The target is a MarR family transcriptional regulator from Carnobacteriaceae, possibly a single domain of it.

Target sequence: MEYLMRYINRTSRLSELYRGERMQAFDLSGIHHTYIINICSNPGISQENLARLIFVNKSTVARQLAVLEKKGYVDRRQCQGDARKLLVYPTEKAKSVYPAIVDILKDWNSIILDGLSEAEQKEMGRMLRHAMEKARKAALGS

Starting minibinder sequence: SPALEALMAVFSLLSEEDREIARKMFPQALKEFKEELEASEDSGKSEEEKFEEFLQEFVKDLKFVFF

All structures and binding outcomes described here come from prediction, and none was measured.

## Variant 1: M25T

The replacement M25T greatly improved predicted binding, and this variant became the parent. With methionine at this site in the binder's second helix, the model had been unable to place the binder reliably. With threonine it could, and the new side chain lay at the margin of target R13 and L17. Such light contact hardly explains so large a gain, although a short side chain may have let the helix settle where a long one could not.

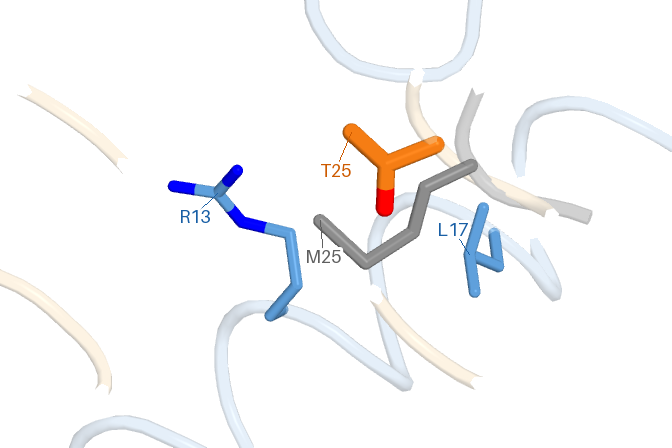
M25T beside target R13 and L17, with the old side chain in gray, the new one in orange and target residues in blue. Dashes in these pictures mark polar contacts in a single prediction; the text counts only contacts that most of the models share.

## Variant 2: F66M

F66M was computed to be unfavorable and was not kept. In the binder's third helix, F66 had rested against target R10, whereas methionine only grazed R6 and R10. An aromatic ring offers arginine a broad, flat face, which a flexible thioether chain probably could not match.

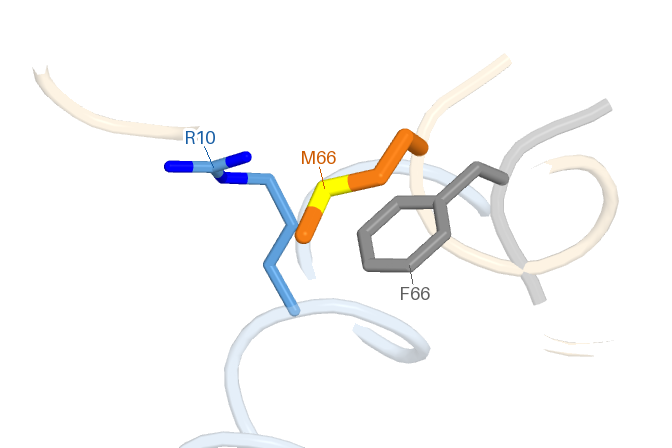
F66M with target R10.

## Variant 3: Q28E

Q28E left predicted binding essentially unchanged, so the parent stood. Binder Q28, in the second helix, had made no persistent contact with the target, and glutamate formed a hydrogen bond to target Q24. A new hydrogen bond need not bring a net gain, since both partners must give up bonds to water to form it.

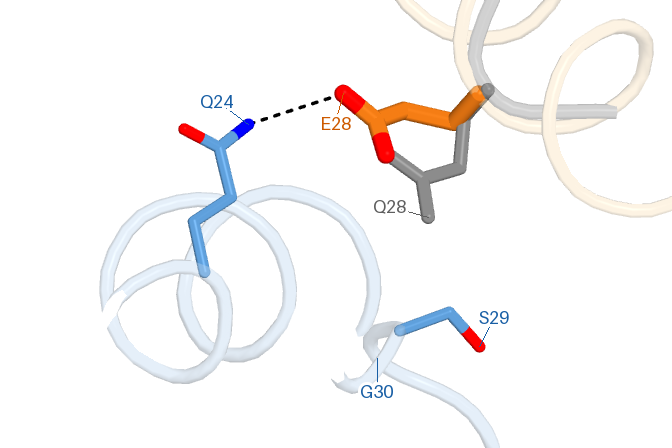
Q28E with target Q24, S29 and G30.

## Variant 4: S40N

The predicted effect of S40N was positive, and the replacement was carried forward. Serine, in the loop after the binder's second helix, had not engaged the target consistently. Asparagine lay against target R63 and hydrogen-bonded to its backbone. The longer reach of the amide apparently secured this end of the helix, outweighing the loss of contact between binder E35 and target V67.

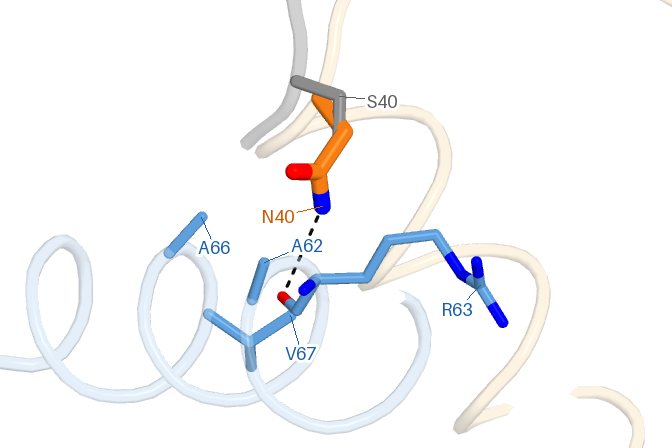
S40N with target A62, R63, A66 and V67.

## Variant 5: V65A

With V65A the binder was less likely to bind, by the model, and valine was retained. From the third helix, V65 had nestled against target N9 and R13, while alanine merely brushed these residues and R10. Binder Q28 also lost contact with target L17. A lone methyl group seems to have been too small to fill the space beside the arginine's hydrocarbon stem.

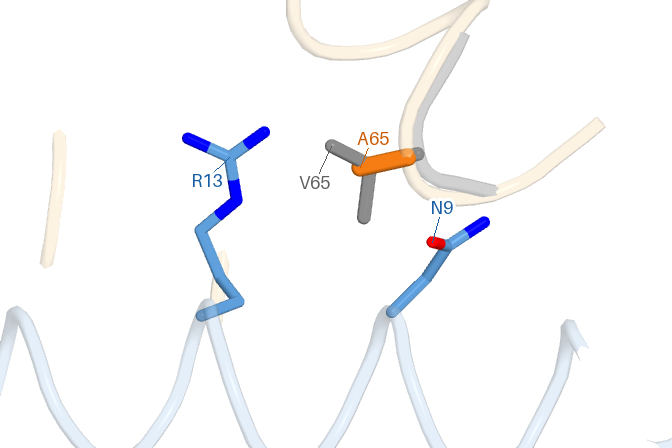
V65A with target N9 and R13.

## Variant 6: F66I

F66I sharply reduced predicted binding and was discarded. Isoleucine gave up the ring's contact with target R10 and only skimmed R6.

The change also spread through the interface. Binder E17 gained a salt bridge to target R10, binder T25 gained a hydrogen bond to target R13, and binder Q28 moved from target L17 to G20. Meanwhile, binder D61 lost its salt bridge to target R13, and binder V65 parted from target N9. The new contacts evidently did not make up for a loosened third helix.

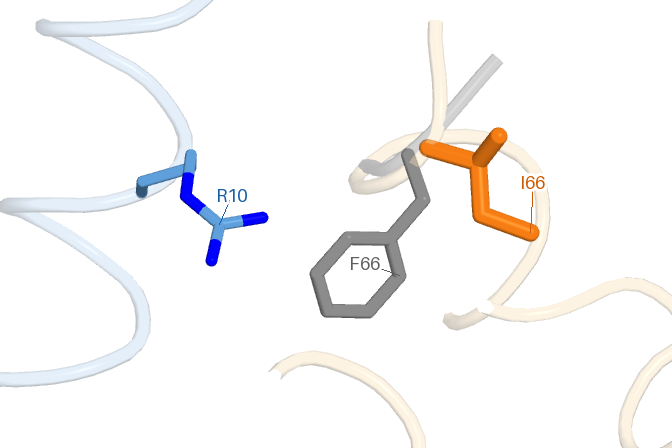
F66I with target R10.

## Variant 7: D61S/F64Y/F66Q

The combination D61S/F64Y/F66Q, all in the binder's third helix, had a negative predicted effect and was set aside. Serine could not maintain the D61 salt bridge to target R13. Tyrosine sat more fully against target N9 than F64 had, and glutamine traded the ring's contact with target R10 for a hydrogen bond from the binder backbone to target R6.

Elsewhere, binder T25 took over from Q28 against target L17, and binder E38 lost its backbone hydrogen bond to target K70. Weakening the hold on R10 and R13 was a plausible cause, but no single replacement could be blamed.

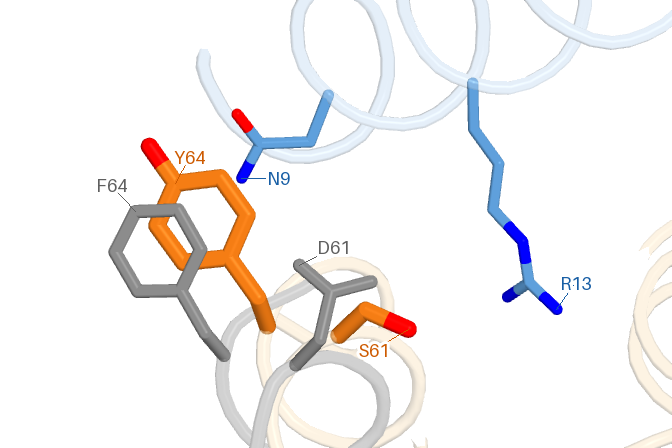
F64Y and D61S with target N9 and R13.

## Variant 8: E38Q

E38Q was computed to be neutral and was not adopted. Binder E38, late in the second helix, had hydrogen-bonded to target K70 through its backbone, while glutamine stayed only loosely in touch with that lysine. Neither this bond nor the negative charge appeared to be essential.

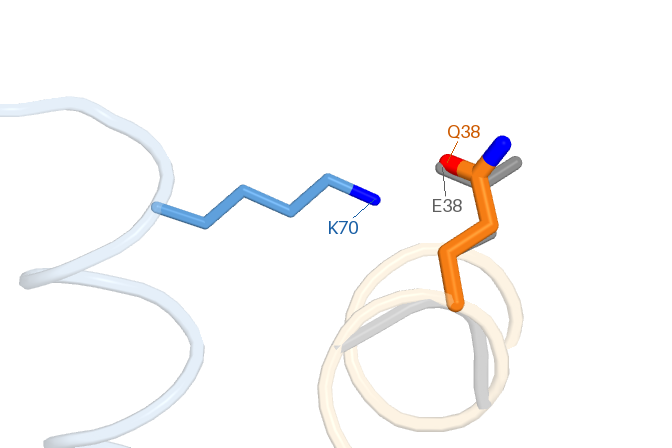
E38Q with target K70.

## Variant 9: E35H

Predicted binding fell steeply with E35H, and the parent was kept. In the second helix, E35 had formed a salt bridge with target K71 despite lying near the similarly charged target D27. Histidine leaned on target V67 and K71 and hydrogen-bonded to the lysine, but offered no negative charge.

Binder K31 also moved away from both its salt-bridge partner, target D27, and the repelling K71, and binder N40 lost its bond to the backbone of target R63. The carboxylate may therefore have organized a wider polar network.

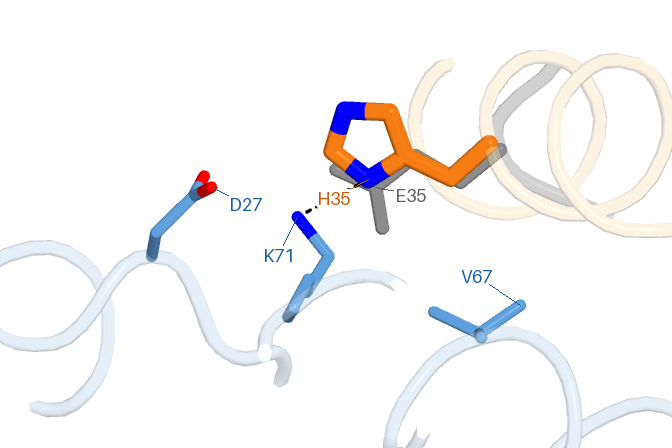
E35H with target D27, V67 and K71.

## Variant 10: I21V/E35G/F64H

I21V/E35G/F64H was computed to be strongly unfavorable and went no further. The model no longer settled on a binding arrangement, so the new contacts could not be read. In the parent, I21 of the second helix had pressed against target L14, E35 had paired with target K71, and F64 had grazed target N9. A shorter hydrophobic group, a lost charge and glycine's tendency to destabilize helices could each have contributed.

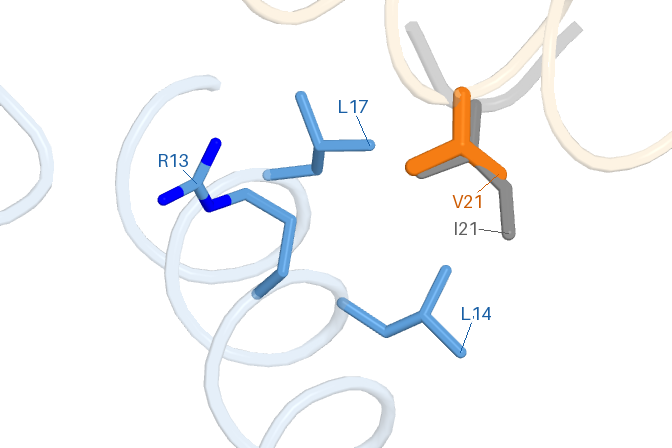
I21V with target R13, L14 and L17.

## Variant 11: T25A

T25A reduced predicted binding, so threonine stayed. Alanine kept a faint contact with target L17 but no longer reached R13. Together with the result for methionine, this suggested a site with a preferred size, which threonine filled without crowding. A role for its hydroxyl group could not be excluded.

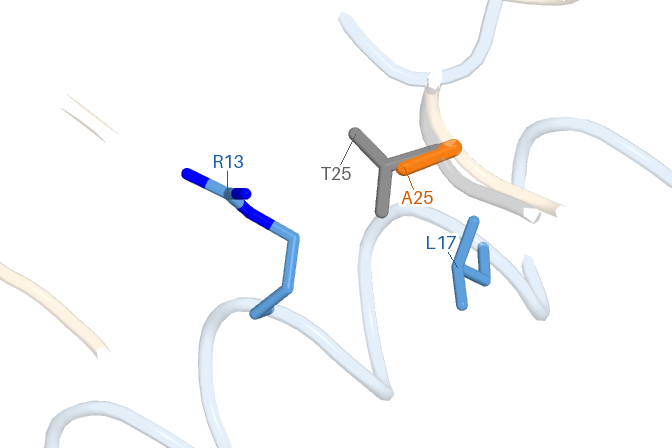
T25A with target R13 and L17.

## Variant 12: K24Q/E32T/V65I

The model judged K24Q/E32T/V65I less likely to bind than the parent, and it was dropped. Glutamine preserved the contact of binder K24 with target L17, and isoleucine preserved those of binder V65 with target N9 and R13. Binder E35 regained contact with target V67.

The clearest loss was in the middle of the second helix. There E32 had hydrogen-bonded to target S29 and lain along S29 and I31, whereas threonine only brushed target S29 and Q64. This made E32T a likely contributor, though its effect was not isolated.

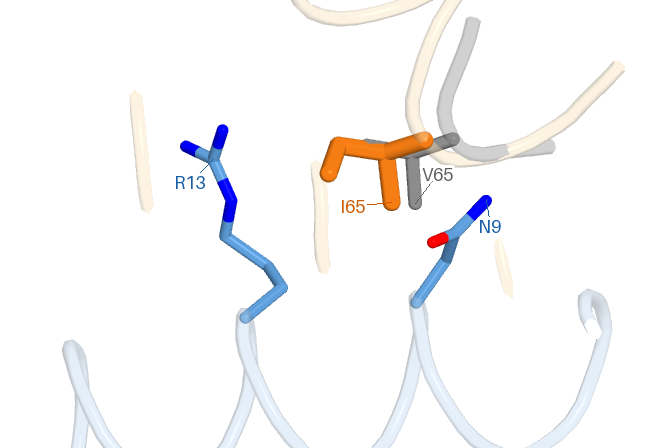
V65I with target N9 and R13.

## Variant 13: E36A/E38K/D61K

The predicted effect of E36A/E38K/D61K was strongly negative, and the parent remained in place. No dependable arrangement of the complex emerged. Binder E36, in the second helix, had lain against target R63 and Q64, forming a salt bridge with the first and a hydrogen bond with the second. Binder D61 had paired with target R13, and binder E38 had sat by target K70. Removing these acids and facing a basic surface with lysines probably turned attraction into repulsion, although each replacement's share was unknown.

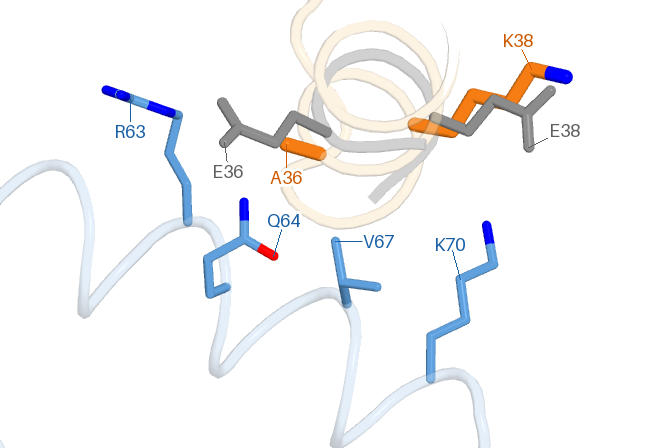
E36A and E38K with target R63, Q64, V67 and K70.

## Variant 14: E35F

E35F made binding much less likely, by the model, and was rejected. The ring spread across target D27, L28, V67 and K71, and binder Q28 gained contact with target G20 and a hydrogen bond to the backbone of target L17. However, the salt bridge to target K71 was gone, and binder K31 again withdrew from target D27 and K71. As with histidine, added surface contact did not seem to substitute for the charge.

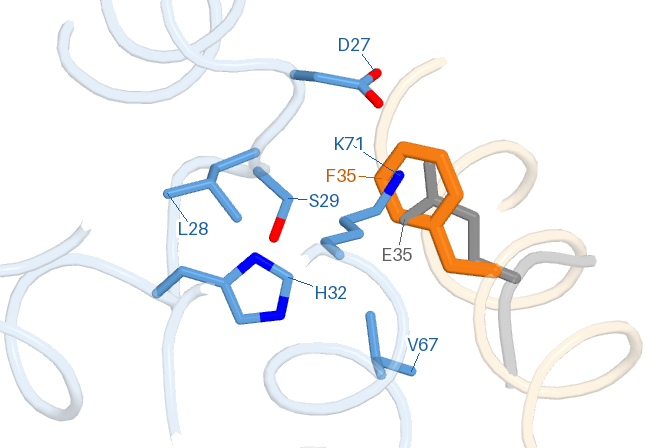
E35F with target D27, L28, S29, H32, V67 and K71.

## Variant 15: F66Q

On its own, F66Q was computed to be unfavorable, and it was not retained. Glutamine left target R10 and made only glancing contact with R6. Binder F67 gained a main-chain hydrogen bond with the backbone of target R6, binder F64 drew closer to target N9, and binder T25 replaced Q28 against target L17. These adjustments did not compensate, so F66Q could have accounted for the decline in variant 7.

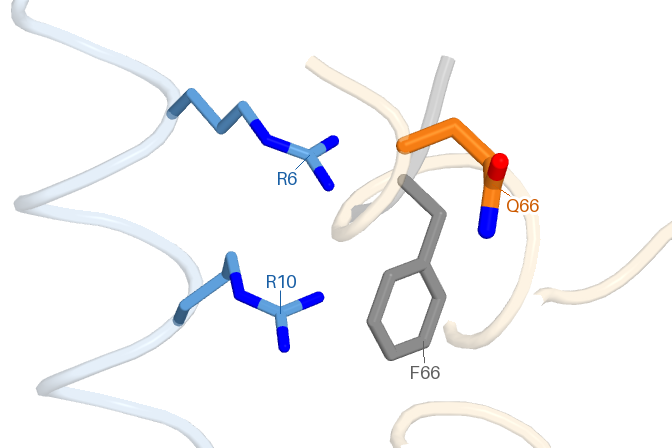
F66Q with target R6 and R10.

## Variant 16: K31R/E32D/F64S

K31R/E32D/F64S improved predicted binding and became the new parent. In the second helix, K31 had been attracted to target D27 but close to the positive K71. Arginine had neither interaction and lay lightly against target Q24 and L28. Aspartate kept the hydrogen bond to target S29 without the broader contact that E32 had made with S29 and I31. Serine, like F64, only skirted target N9.

Relief of the repulsion between lysines may have helped, but the contacts did not clearly explain the gain, and the credit belonged to the set as a whole.

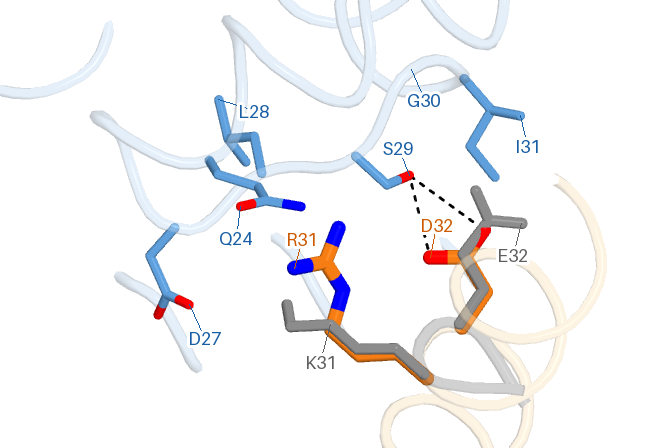
E32D and K31R with target Q24, D27, L28, S29, G30 and I31.

## Variant 17: F66L

F66L caused a large drop in predicted binding and was not carried forward. Leucine had no lasting contact with the target, and the drop came despite closer contact between binder T25 and target L17 and a new backbone hydrogen bond from binder S64 to target N9. Methionine, isoleucine, glutamine and leucine had all failed to hold target R10 as phenylalanine did, which pointed to the flat ring rather than hydrophobicity alone.

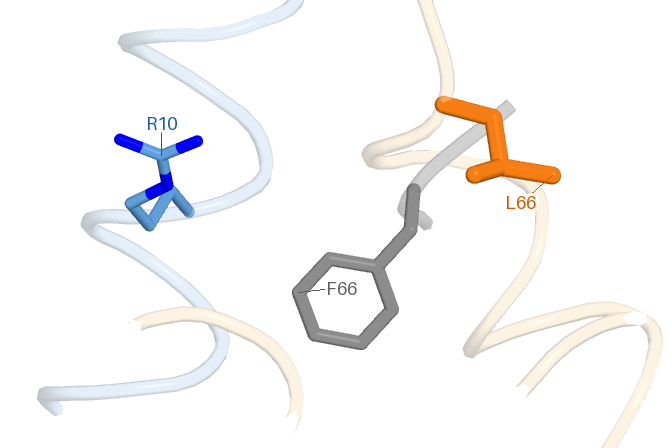
F66L with target R10.

## Variant 18: D32F

The computed effect of D32F was markedly unfavorable, and aspartate was kept. Phenylalanine lay against target I31 but could not form the hydrogen bond to S29. This target loop appeared to need a polar partner in a suitable position, which glutamate and aspartate had both supplied.

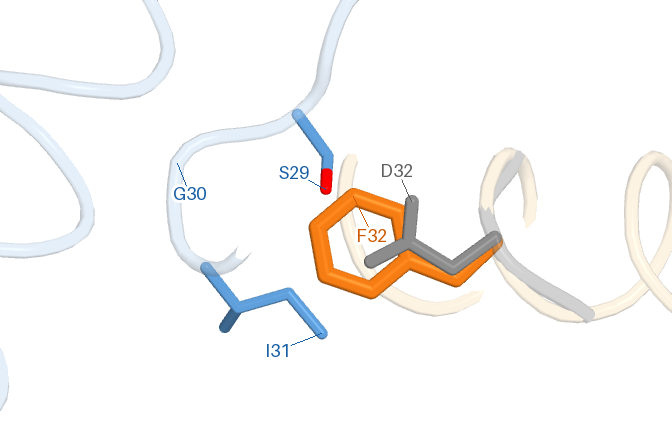
D32F with target S29, G30 and I31.

## What the target asked of a binder

The best design was variant 16, which carried M25T/K31R/E32D/S40N/F64S. Its predicted binding was greatly improved over the start, and its interface was modelled with confidence.

Final sequence: SPALEALMAVFSLLSEEDREIARKTFPQALRDFKEELEANEDSGKSEEEKFEEFLQEFVKDLKSVFF

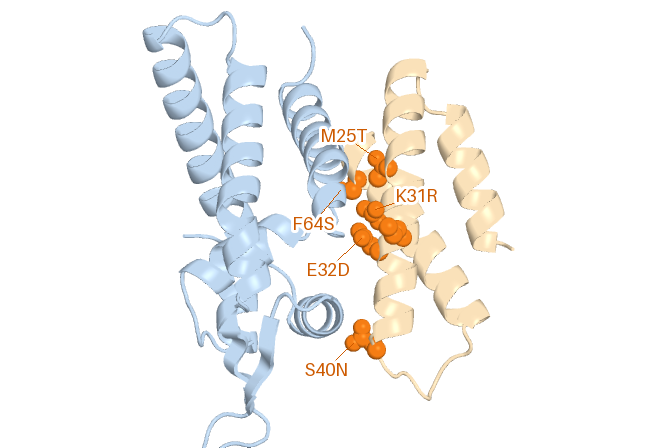
The whole final complex, with the target in pale blue, the binder in pale orange and side chains that differ from the start as orange spheres.

The predictions favored acidic binder residues opposite the target's basic ones: D18 with R10, D61 with R13, E36 with R63 and E35 with K71. Of these, only E35 was replaced alone, and neither ring tried there could stand in for it.

Along the target helix running from N9 to L17, the model favored side chains of fitting shape. These were an aromatic ring at binder position 66 against target R10, valine rather than alanine at 65 against N9 and R13, and a compact threonine at 25 against R13. Binder I21 and K24 covered target L14 and L17. Elsewhere, the preferred design had a carboxylate at binder position 32 for target S29 and an asparagine at 40 for the backbone of target R63, with binder A39 lying against target A66 and V67.

Binder positions 28 and 38 tolerated exchanges between glutamate and glutamine. The predictions argued against removing the ring at 66, placing bulky rings at 32 or 35, and stripping acids while adding lysines opposite the target's basic surface.